# Fitting an antibody to the helices of BT9727_0768

One methionine on the target sits among two phenylalanines, a leucine and a tyrosine, drawn from both chains of an antibody Fv. It belongs to a mostly helical site on UPF0342 protein BT9727_0768 from Bacillus thuringiensis subsp. konkukian.

Target: MTKNIHDVAYELQKAIAENDDFKTLKESYAAVQADAASKNLFDEFRTMQLSLQQKMMQGQEITEEDNQQAQEVVVRIQQDAKITKLMETEQRLNVVIGDVNKIIMKPLEELYSAQQQA

Starting antibody: VH: EVQLVQSGAEVKKPGESLKISCKGSGYYFFYGTIGWVRQMPGKGLEWMGDIVLQFGLATYSEKFKVQVTISADKSISTAYLQWSSLKASDTAMYYCARIFDLGFGGTLYFIQYWGQGTLVTVSS VL: DIVMTQTPLSLSVTPGQPASISCRSSQSLLDSNGDSDLHWYLQKPGQSPQLLIYKVSIRFSGVPDRFSGSGSGTDFTLKISRVEAEDVGVYYCSQVLYYEFTFGQGTKVEIK

Modelled complex:
Amino acid sequence: MTKNIHDVAYELQKAIAENDDFKTLKESYAAVQADAASKNLFDEFRTMQLSLQQKMMQGQEITEEDNQQAQEVVVRIQQDAKITKLMETEQRLNVVIGDVNKIIMKPLEELYSAQQQA
Amino acid sequence: EVQLVQSGAEVKKPGESLKISCKGSGYYFFYGTIGWVRQMPGKGLEWMGDIVLQFGLATYSEKFKVQVTISADKSISTAYLQWSSLKASDTAMYYCARIFDLGFGGTLYFIQYWGQGTLVTVSS
Amino acid sequence: DIVMTQTPLSLSVTPGQPASISCRSSQSLLDSNGDSDLHWYLQKPGQSPQLLIYKVSIRFSGVPDRFSGSGSGTDFTLKISRVEAEDVGVYYCSQVLYYEFTFGQGTKVEIK
């Protein structure tokens, strides 16, 4: 049987959904949301993160005050086992997704690399 | 003020081991991600890998993943680049870099600050 | 890996004249927000690289406004409106869309 590219893509989607890091990410996210203290701290972190990202996108400097306030949140995040597990798992999953993207794009990368070297 | 201070220049022979360091000071954002970049004499910049200090999670360029080990000691905000057996082709300038990384869902990720460089010379 | 191609590789400029450096990526650098993941670094002679511009067009703190960046997707440009002696060095474009950096070959800018 000849494989259709979209059928293979859906098989990949299923494999990602069944990946151990993805399952752990879902579990750790649910654990954070179920604990009021962890949820409130994570929401505080997300609010701060988005604020700093917006400042950088507007070309504004991250001040010493910004850094100090951010560090205070980060210290509390580092002490929360549910949130740190969530953040670490997300980092591991990013590596997996990055590897998948490299595999998918390899044929195109090779074609364009040969042209640019010429 | 953010500073990245690297260990001093090294002169080594082929086959010897080496571990160079990069100590960060100043402000910390989230994970403390430190990258390593090689610059061979007269050549451009090559990313070797990075490490998330908070979790000790190292990521490597495919080219370098079997050639070097990246490690960290988060208690002293220090990242390391290590060779088990140096080759003459490892002669280069090695920069560490502080990567701006807001983590979890952030879209800003780039080298914000660079260390002063560590010159490694490998010759017989 | 995403290949970054710079042109020209060398540029000789009379002081006070404009300079333009092109950077092309082997694939789109658009992120999930529709912003392009393209950054510029300058390595002055004998120095470490330094961040010049991030996210295509945003100047890093302390970078003079004579530096400007533009472009989207796969084609990007760094412009220096009036080149000064302190602008000499090698300019690198870079991307990190999937957390793996790649750099252009570098463009050496020198004063004529």
């Amino acid at each position: 049987m000849t494989k259709n590219i979209h059928d293979v893509a859906y098989e990949l989607q299923k494999a990602i959904a069944e990946n151990d890091d993805f399952k752990t990410l879902k579990e750790s996210y649910a654990a954070v949301q179920a604990d009021a203290a962890s949820k409130n701290l994570f929401d505080e972190f997300r609010t701060m993160q988005l604020s700093l990202q917006q400042k950088m996108m507007q070309g504004q400097e991250i001040t010493e005050e910004d850094n100090q306030q951010a560090q205070e949140v980060v210290v509390r995040i580092q002490q929360d086992a549910k949130i740190t597990k969530l953040m670490e798992t997300e980092q591991r999953l990013n590596v997996v997704i990055g590897d998948v993207n490299k595999i998918i794009m390899k044929p195109l990368e090779e074609l364009y690399s040969a042209q640019q070297q010429a | 003020e953010v500073q990245l201070v690297q260990s001093g220049a090294e002169v080594k022979k082929p086959g010897e081991s080496l571990k160079i360091s990069c100590k960060g000071s100043g402000y910390y954002f989230f994970y403390g991600t430190i990258g390593w970049v090689r610059q061979m004499p007269g050549k451009g910049l090559e990313w070797m890998g990075d490490i998330v200090l908070q979790f000790g999670l190292a990521t490597y360029s495919e080219k370098f993943k079997v050639q070097v080990t990246i490690s960290a000691d988060k208690s002293i905000s220090t990242a390391y680049l290590q060779w088990s057996s140096l080759k003459a082709s490892d002669t280069a300038m090695y920069y560490c870099a502080r990567i701006f990384d807001l983590g979890f869902g952030g879209t800003l990720y780039f080298i914000q600050y660079w260390g002063q460089g560590t010159l490694v010379t490998v010759s017989s | 890996d995403i290949v970054m191609t710079q042109t020209p590789l060398s540029l000789s400029v009379t002081p006070g004249q404009p300079a333009s450096i092109s950077c092309r990526s082997s694939q789109s650098l658009l992120d999930s927000n529709g912003d392009s993941d393209l950054h510029w670094y300058l390595q002055k002679p004998g120095q470490s690289p330094q961040l010049l511009i991030y996210k295509v067009s945003i100047r890093f703190s302390g970078v003079p406004d004579r530096f400007s960046g533009s472009g989207s997707g796969t084609d990007f440009t760094l412009k220096i409106s009036r080149v000064e002696a302190e602008d000499v060095g090698v300019y690198y474009c870079s991307q990190v869309l999937y957390y793996e950096f790649t750099f252009g070959q570098g463009t050496k800018v020198e004063i004529k």

All structures and binding effects here are computed, and only experiments could confirm them. Antibody residues are marked heavy or light and numbered sequentially along each chain; unmarked residues are the target's. Each variant is built on the best design so far, called the reference, and compared with it.

## The heavy loops around Gln71, Gln53 and Met56

Problem: Heavy Tyr28 grazes Gln71, heavy Thr59 grazes Val95, and heavy Thr107 hydrogen-bonds to Gln53. What does heavy Y28Q/T59E/T107N do?

Solution: It is predicted to be tolerated, with no real gain, so the reference stays. Heavy Gln28 gains a backbone hydrogen bond to Gln71, while heavy Asn107 holds Gln53 by its backbone alone. Gain and loss may cancel.

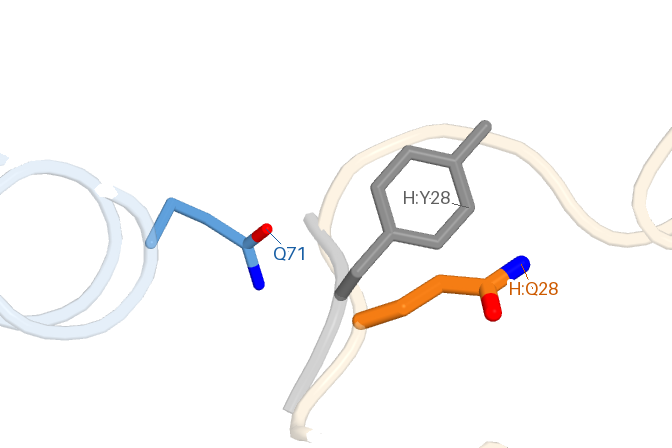
Heavy Y28Q beside Gln71, with the old side chain gray, the new one orange and the target blue. Dashes in these pictures mark polar contacts in a single prediction; the discussion ignores those that don't recur across predictions.

Problem: Heavy Tyr28 brushes Gln71, heavy Gly106 lies near Gln49 and Gln53, and light Glu100 forms a salt bridge with Lys102 close to Asp99. How does heavy Y28T/G106S with light E100D fare?

Solution: It outperforms in silico and becomes the reference. Heavy Ser106 hydrogen-bonds to Gln53, and the shorter light Asp100 keeps the salt bridge without crowding the negative Asp99. Either could help; heavy Thr28 still only brushes Gln71.

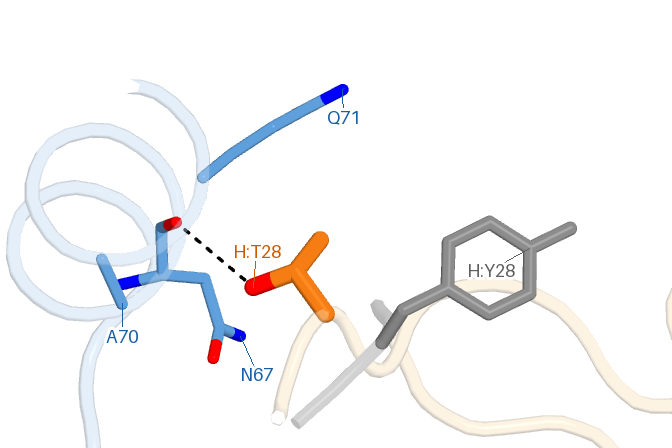
Heavy Y28T with Asn67, Ala70 and Gln71.

Problem: Heavy Leu102 rests against Gln49 and Gln53, heavy Leu108 against Gln53, Met56 and Met57, and light Ile58 against Met57. What follows from heavy L102M/L108F with light I58N?

Solution: The variant is less likely to bind, by the model, and is dropped. Both heavy replacements keep their partners, but polar light Asn58 scarcely reaches Met57. That may be the cost, along with heavy-chain contacts lost at Val74 and Gln78.

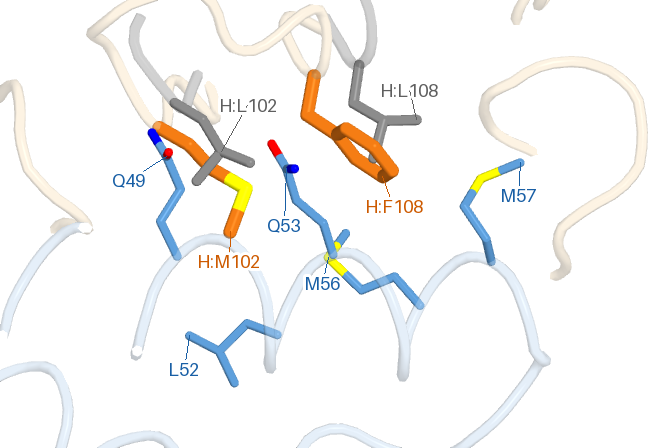
Heavy L102M/L108F with Gln49, Leu52, Gln53, Met56 and Met57.

Problem: Heavy Phe29 contacts Leu52, heavy Phe100 contacts Met56 and Ile62, and light Asp35 skims Met57. What about heavy F29Y/F100I with light D35S?

Solution: This is predicted to be slightly advantageous, and all three substitutions carry forward. Heavy Ile100 retains Met56, while heavy Tyr29 and light Ser35 make only glancing contact. The contacts do not explain the gain.

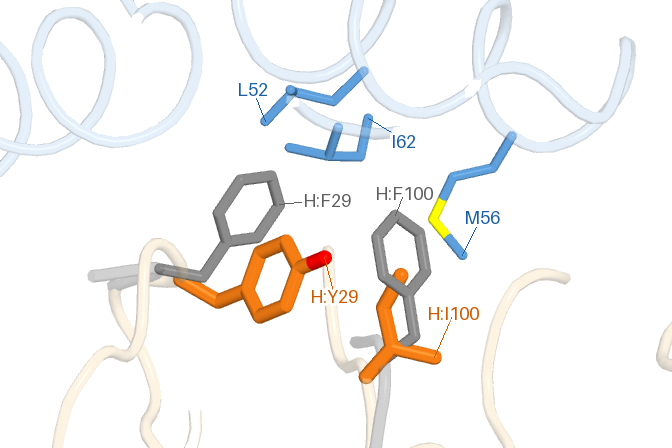
Heavy F29Y/F100I with Leu52, Met56 and Ile62.

## Light CDR3 and heavy CDR1

Problem: Light Leu97 has no lasting contact with the target. Does light L97E matter?

Solution: The variant is more likely to bind, by the model, and becomes the reference. Light Glu97 also lacks a steady partner, but light Asp1 and light Val3 gain contacts around Ser113 and Gln116. The effect is presumably indirect.

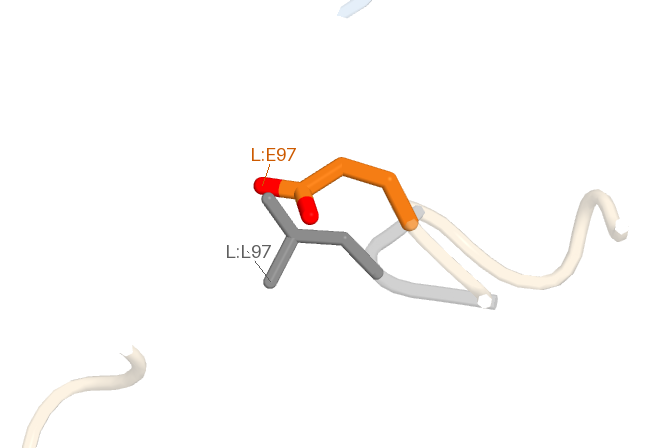
Light L97E, with no target residue close enough to draw.

Problem: Heavy Phe30 nestles among Phe45, Val74, Ile77, Gln78 and Met87. Heavy Tyr31 meets Met87 and Gln91, and light Asp100 pairs with Lys102. How does heavy F30V/Y31L with light D100P compare?

Solution: It is predicted to be severely damaging and is discarded. Heavy Val30 only grazes Val74, heavy Leu31 keeps just Met87, and light Pro100 loses Lys102. Lost aromatic packing and the missing salt bridge probably both contribute.

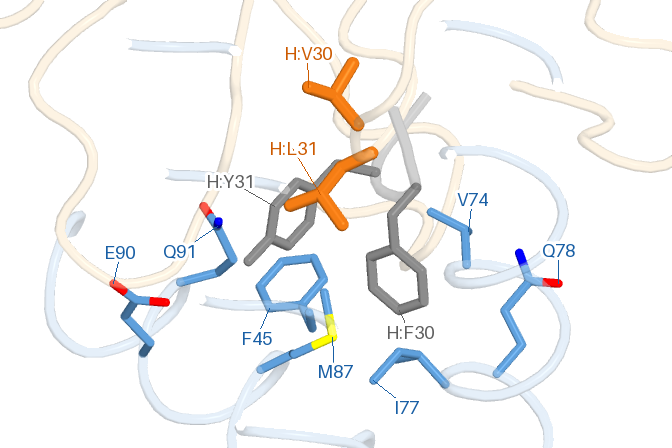
Heavy F30V/Y31L with Phe45, Val74, Ile77, Gln78, Met87 and Gln91.

Problem: Light Ser35 skims Met57, light Tyr99 packs against and hydrogen-bonds to Asn94, and light Asp100 pairs with Lys102. What happens with light S35T/Y99T/D100P?

Solution: It underperforms by a wide margin in silico, so the reference stands. Light Thr35 loses contact, and light Thr99 and light Pro100 merely brush Lys102. Threonine seems too short to replace tyrosine at Asn94, and proline offers lysine no charge.

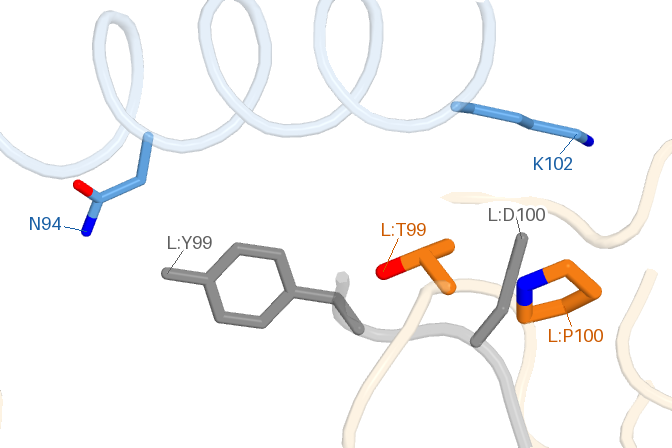
Light Y99T/D100P with Asn94 and Lys102.

Problem: Heavy Tyr31 lies against Met87 and Gln91, heavy Val52 grazes Gln91, and light Tyr99 holds Asn94. Where does heavy Y31L/V52T with light Y99T land?

Solution: By the model it is far less likely to bind, and it is set aside. Heavy Leu31 loses Gln91, heavy Thr52 stays marginal, light Thr99 has no steady partner, and the antibody shifts. Removing both tyrosines plausibly loosens its seating on this helix.

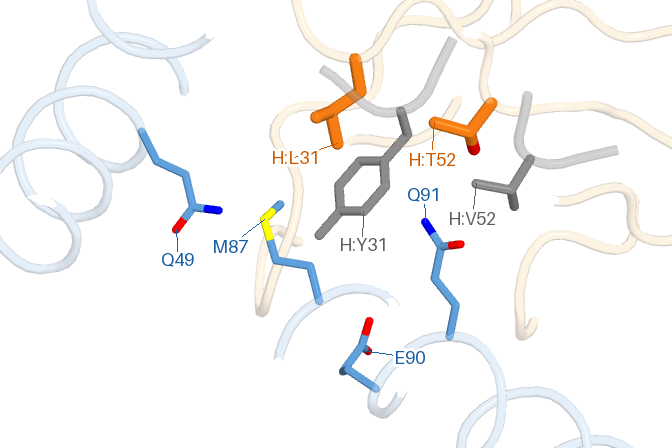
Heavy Y31L/V52T with Gln49, Met87, Glu90 and Gln91.

## Heavy CDR3 and CDR2 around Met87

Problem: Heavy Leu102 contacts Gln49 and Gln53, while heavy Phe104 sits among Phe42, Arg46, Met87 and Glu90. Heavy Leu108 covers Gln53, Met56 and Met57. What does heavy L102T/F104Y/L108K do?

Solution: The combination is predicted to be highly damaging and is not kept. In a shifted pose, heavy Thr102 and heavy Lys108 disengage, and heavy Tyr104 lies against Glu90, Leu93 and Asn94. Methionine and phenylalanine preserve the two leucines' contacts in the earlier variant, suggesting that these contacts need nonpolar bulk.

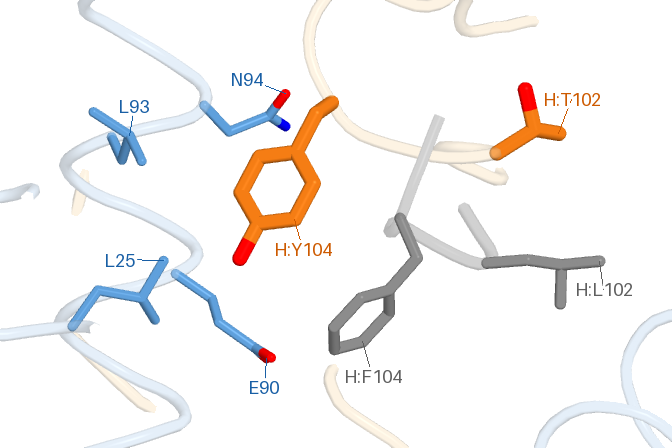
Heavy L102T/F104Y with Leu25, Glu90, Leu93 and Asn94, the old binder laid onto the new pose.

Problem: Heavy Phe55 spans Met87, Glu88 and Gln91, heavy Phe104 sits by Phe42 and Met87, and light Ile58 touches Met57. How does heavy F55R/F104Y with light I58S fare?

Solution: In silico it greatly underperforms the reference, which stays. Heavy Arg55 forms a salt bridge with Glu88 but gives up Met87 and Gln91. Heavy Tyr104 remains well packed, light Ser58 loosens from Met57, and the pose moves. The new charge pair apparently cannot offset the other changes.

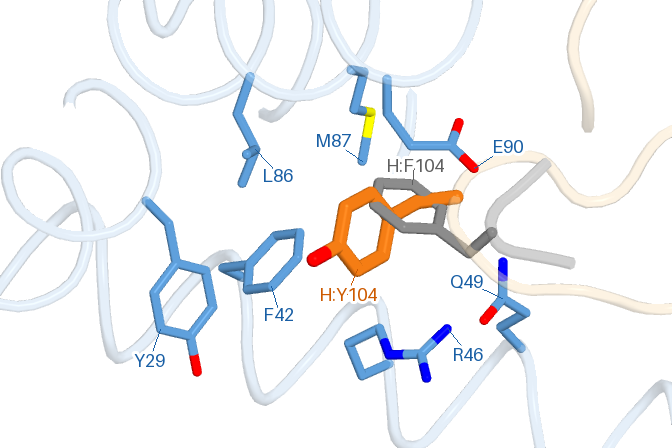
Heavy F104Y with the target's Tyr29, Phe42, Arg46, Gln49, Leu86, Met87 and Glu90.

## From Met56 across to Glu88 and Lys102

Problem: Heavy Tyr27 lies along Asn67, Ala70 and Gln71. Light Tyr54 hydrogen-bonds to the Met56 backbone, and light Tyr98 covers Gly98, Asn101 and Lys102. What comes of heavy Y27L with light Y54H/Y98H?

Solution: The model makes it less likely to bind, leaving the reference unchanged. Both histidines keep the tyrosines' contacts, whereas heavy Leu27 only skims Gln71. That lost packing is a plausible cause, though it is not tested alone.

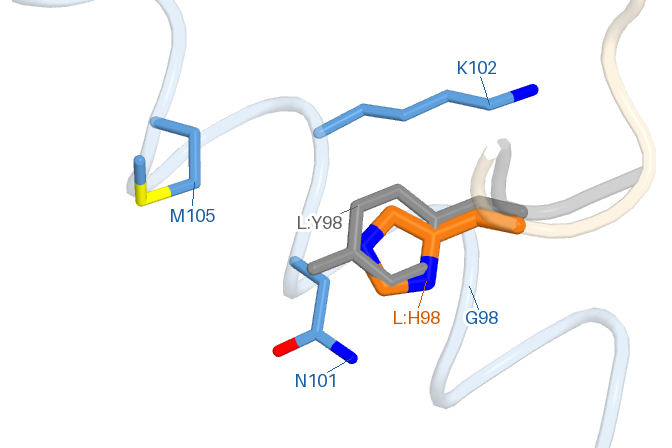
Light Y98H with Gly98, Asn101, Lys102 and Met105.

Problem: Heavy Tyr31 and heavy Phe55 share Met87 and Gln91, and light Tyr99 holds Asn94. What about heavy Y31T/F55D with light Y99T?

Solution: It is predicted to be very damaging and is rejected. Heavy Thr31 loses contact, heavy Asp55 puts a negative charge beside Glu88, and light Thr99 meets Val95 as the antibody shifts. Repulsion likely compounds the loss of three rings.

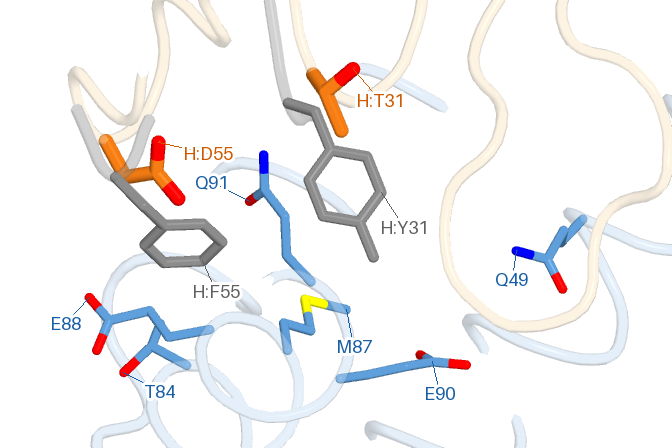
Heavy Y31T/F55D with Thr84, Met87, Glu88 and Gln91.

Problem: Heavy Gln112 grazes Met56, light Ile58 leans on Met57, and light Asp100 pairs with Lys102. How does heavy Q112V with light I58V/D100V compare?

Solution: It underperforms in silico and is dropped. Heavy Val112 has no steady contact, light Val58 hardly reaches Met57, and light Val100 touches Lys102 without a salt bridge. Lost charge pairing and shorter reach may both count.

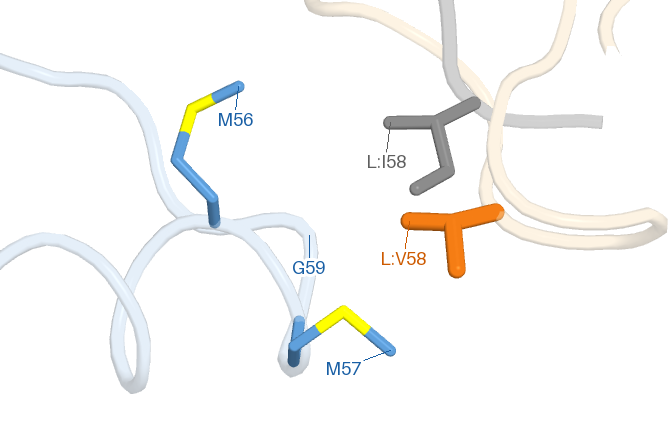
Light I58V with Met56, Met57 and Gly59.

Problem: Heavy Phe55 covers Met87, Glu88 and Gln91, heavy Thr59 brushes Val95, and light Tyr54 bonds to the Met56 backbone. What does heavy F55N/T59F with light Y54M do?

Solution: It is much less likely to bind, by the model, so the reference holds. Heavy Asn55 hydrogen-bonds to Gln91, heavy Phe59 presses on Val95, and light Met54 contacts Met56 and Met57 in an altered pose. These gains seem not to repay the lost ring packing and backbone bond.

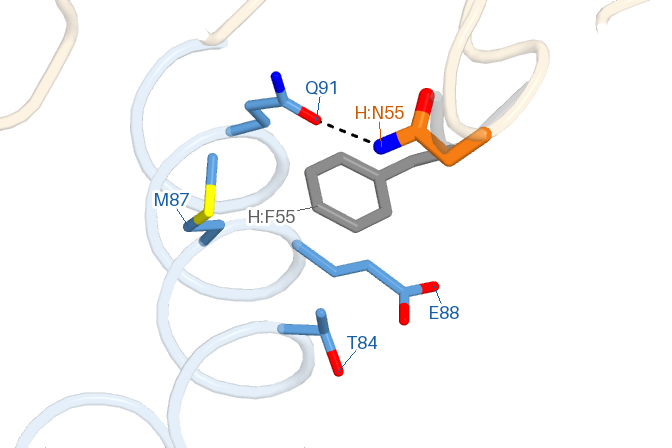
Heavy F55N with Thr84, Met87, Glu88 and Gln91.

## The whole interface

The best design carries heavy Y28T/F29Y/F100I/G106S and light D35S/L97E/E100D. It far outperforms the start in silico, and its interface is confidently predicted.

Final antibody: VH: EVQLVQSGAEVKKPGESLKISCKGSGYTYFYGTIGWVRQMPGKGLEWMGDIVLQFGLATYSEKFKVQVTISADKSISTAYLQWSSLKASDTAMYYCARIIDLGFGSTLYFIQYWGQGTLVTVSS VL: DIVMTQTPLSLSVTPGQPASISCRSSQSLLDSNGSSDLHWYLQKPGQSPQLLIYKVSIRFSGVPDRFSGSGSGTDFTLKISRVEAEDVGVYYCSQVEYYDFTFGQGTKVEIK

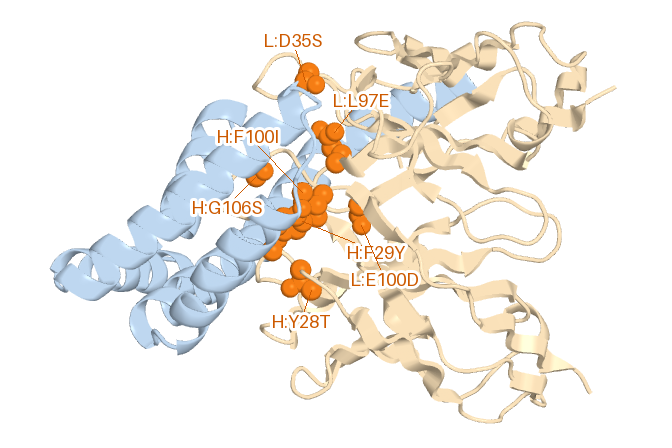
The final complex, with the target pale blue, the binder pale orange and side chains that differ from the start as orange spheres.

The predictions favor aromatic rings around Met87, supplied by heavy Phe30, Tyr31, Phe55 and Phe104, along with heavy Tyr27 near Ala70 and light Tyr99 at Asn94. From Gln49 to Met57, they favor nonpolar side chains at heavy 100, 102 and 108 and light 58, with hydrogen bonds from heavy Ser106 and light Tyr54. They also favor a short acid at light 100 facing Lys102, and glutamate at light 97, the only substitution tested alone.

Although grouped substitutions leave individual effects uncertain, the modelled results argue against replacing those rings with small or charged side chains, shortening light Ile58, placing an acid beside Glu88, or giving up the salt bridge to Lys102.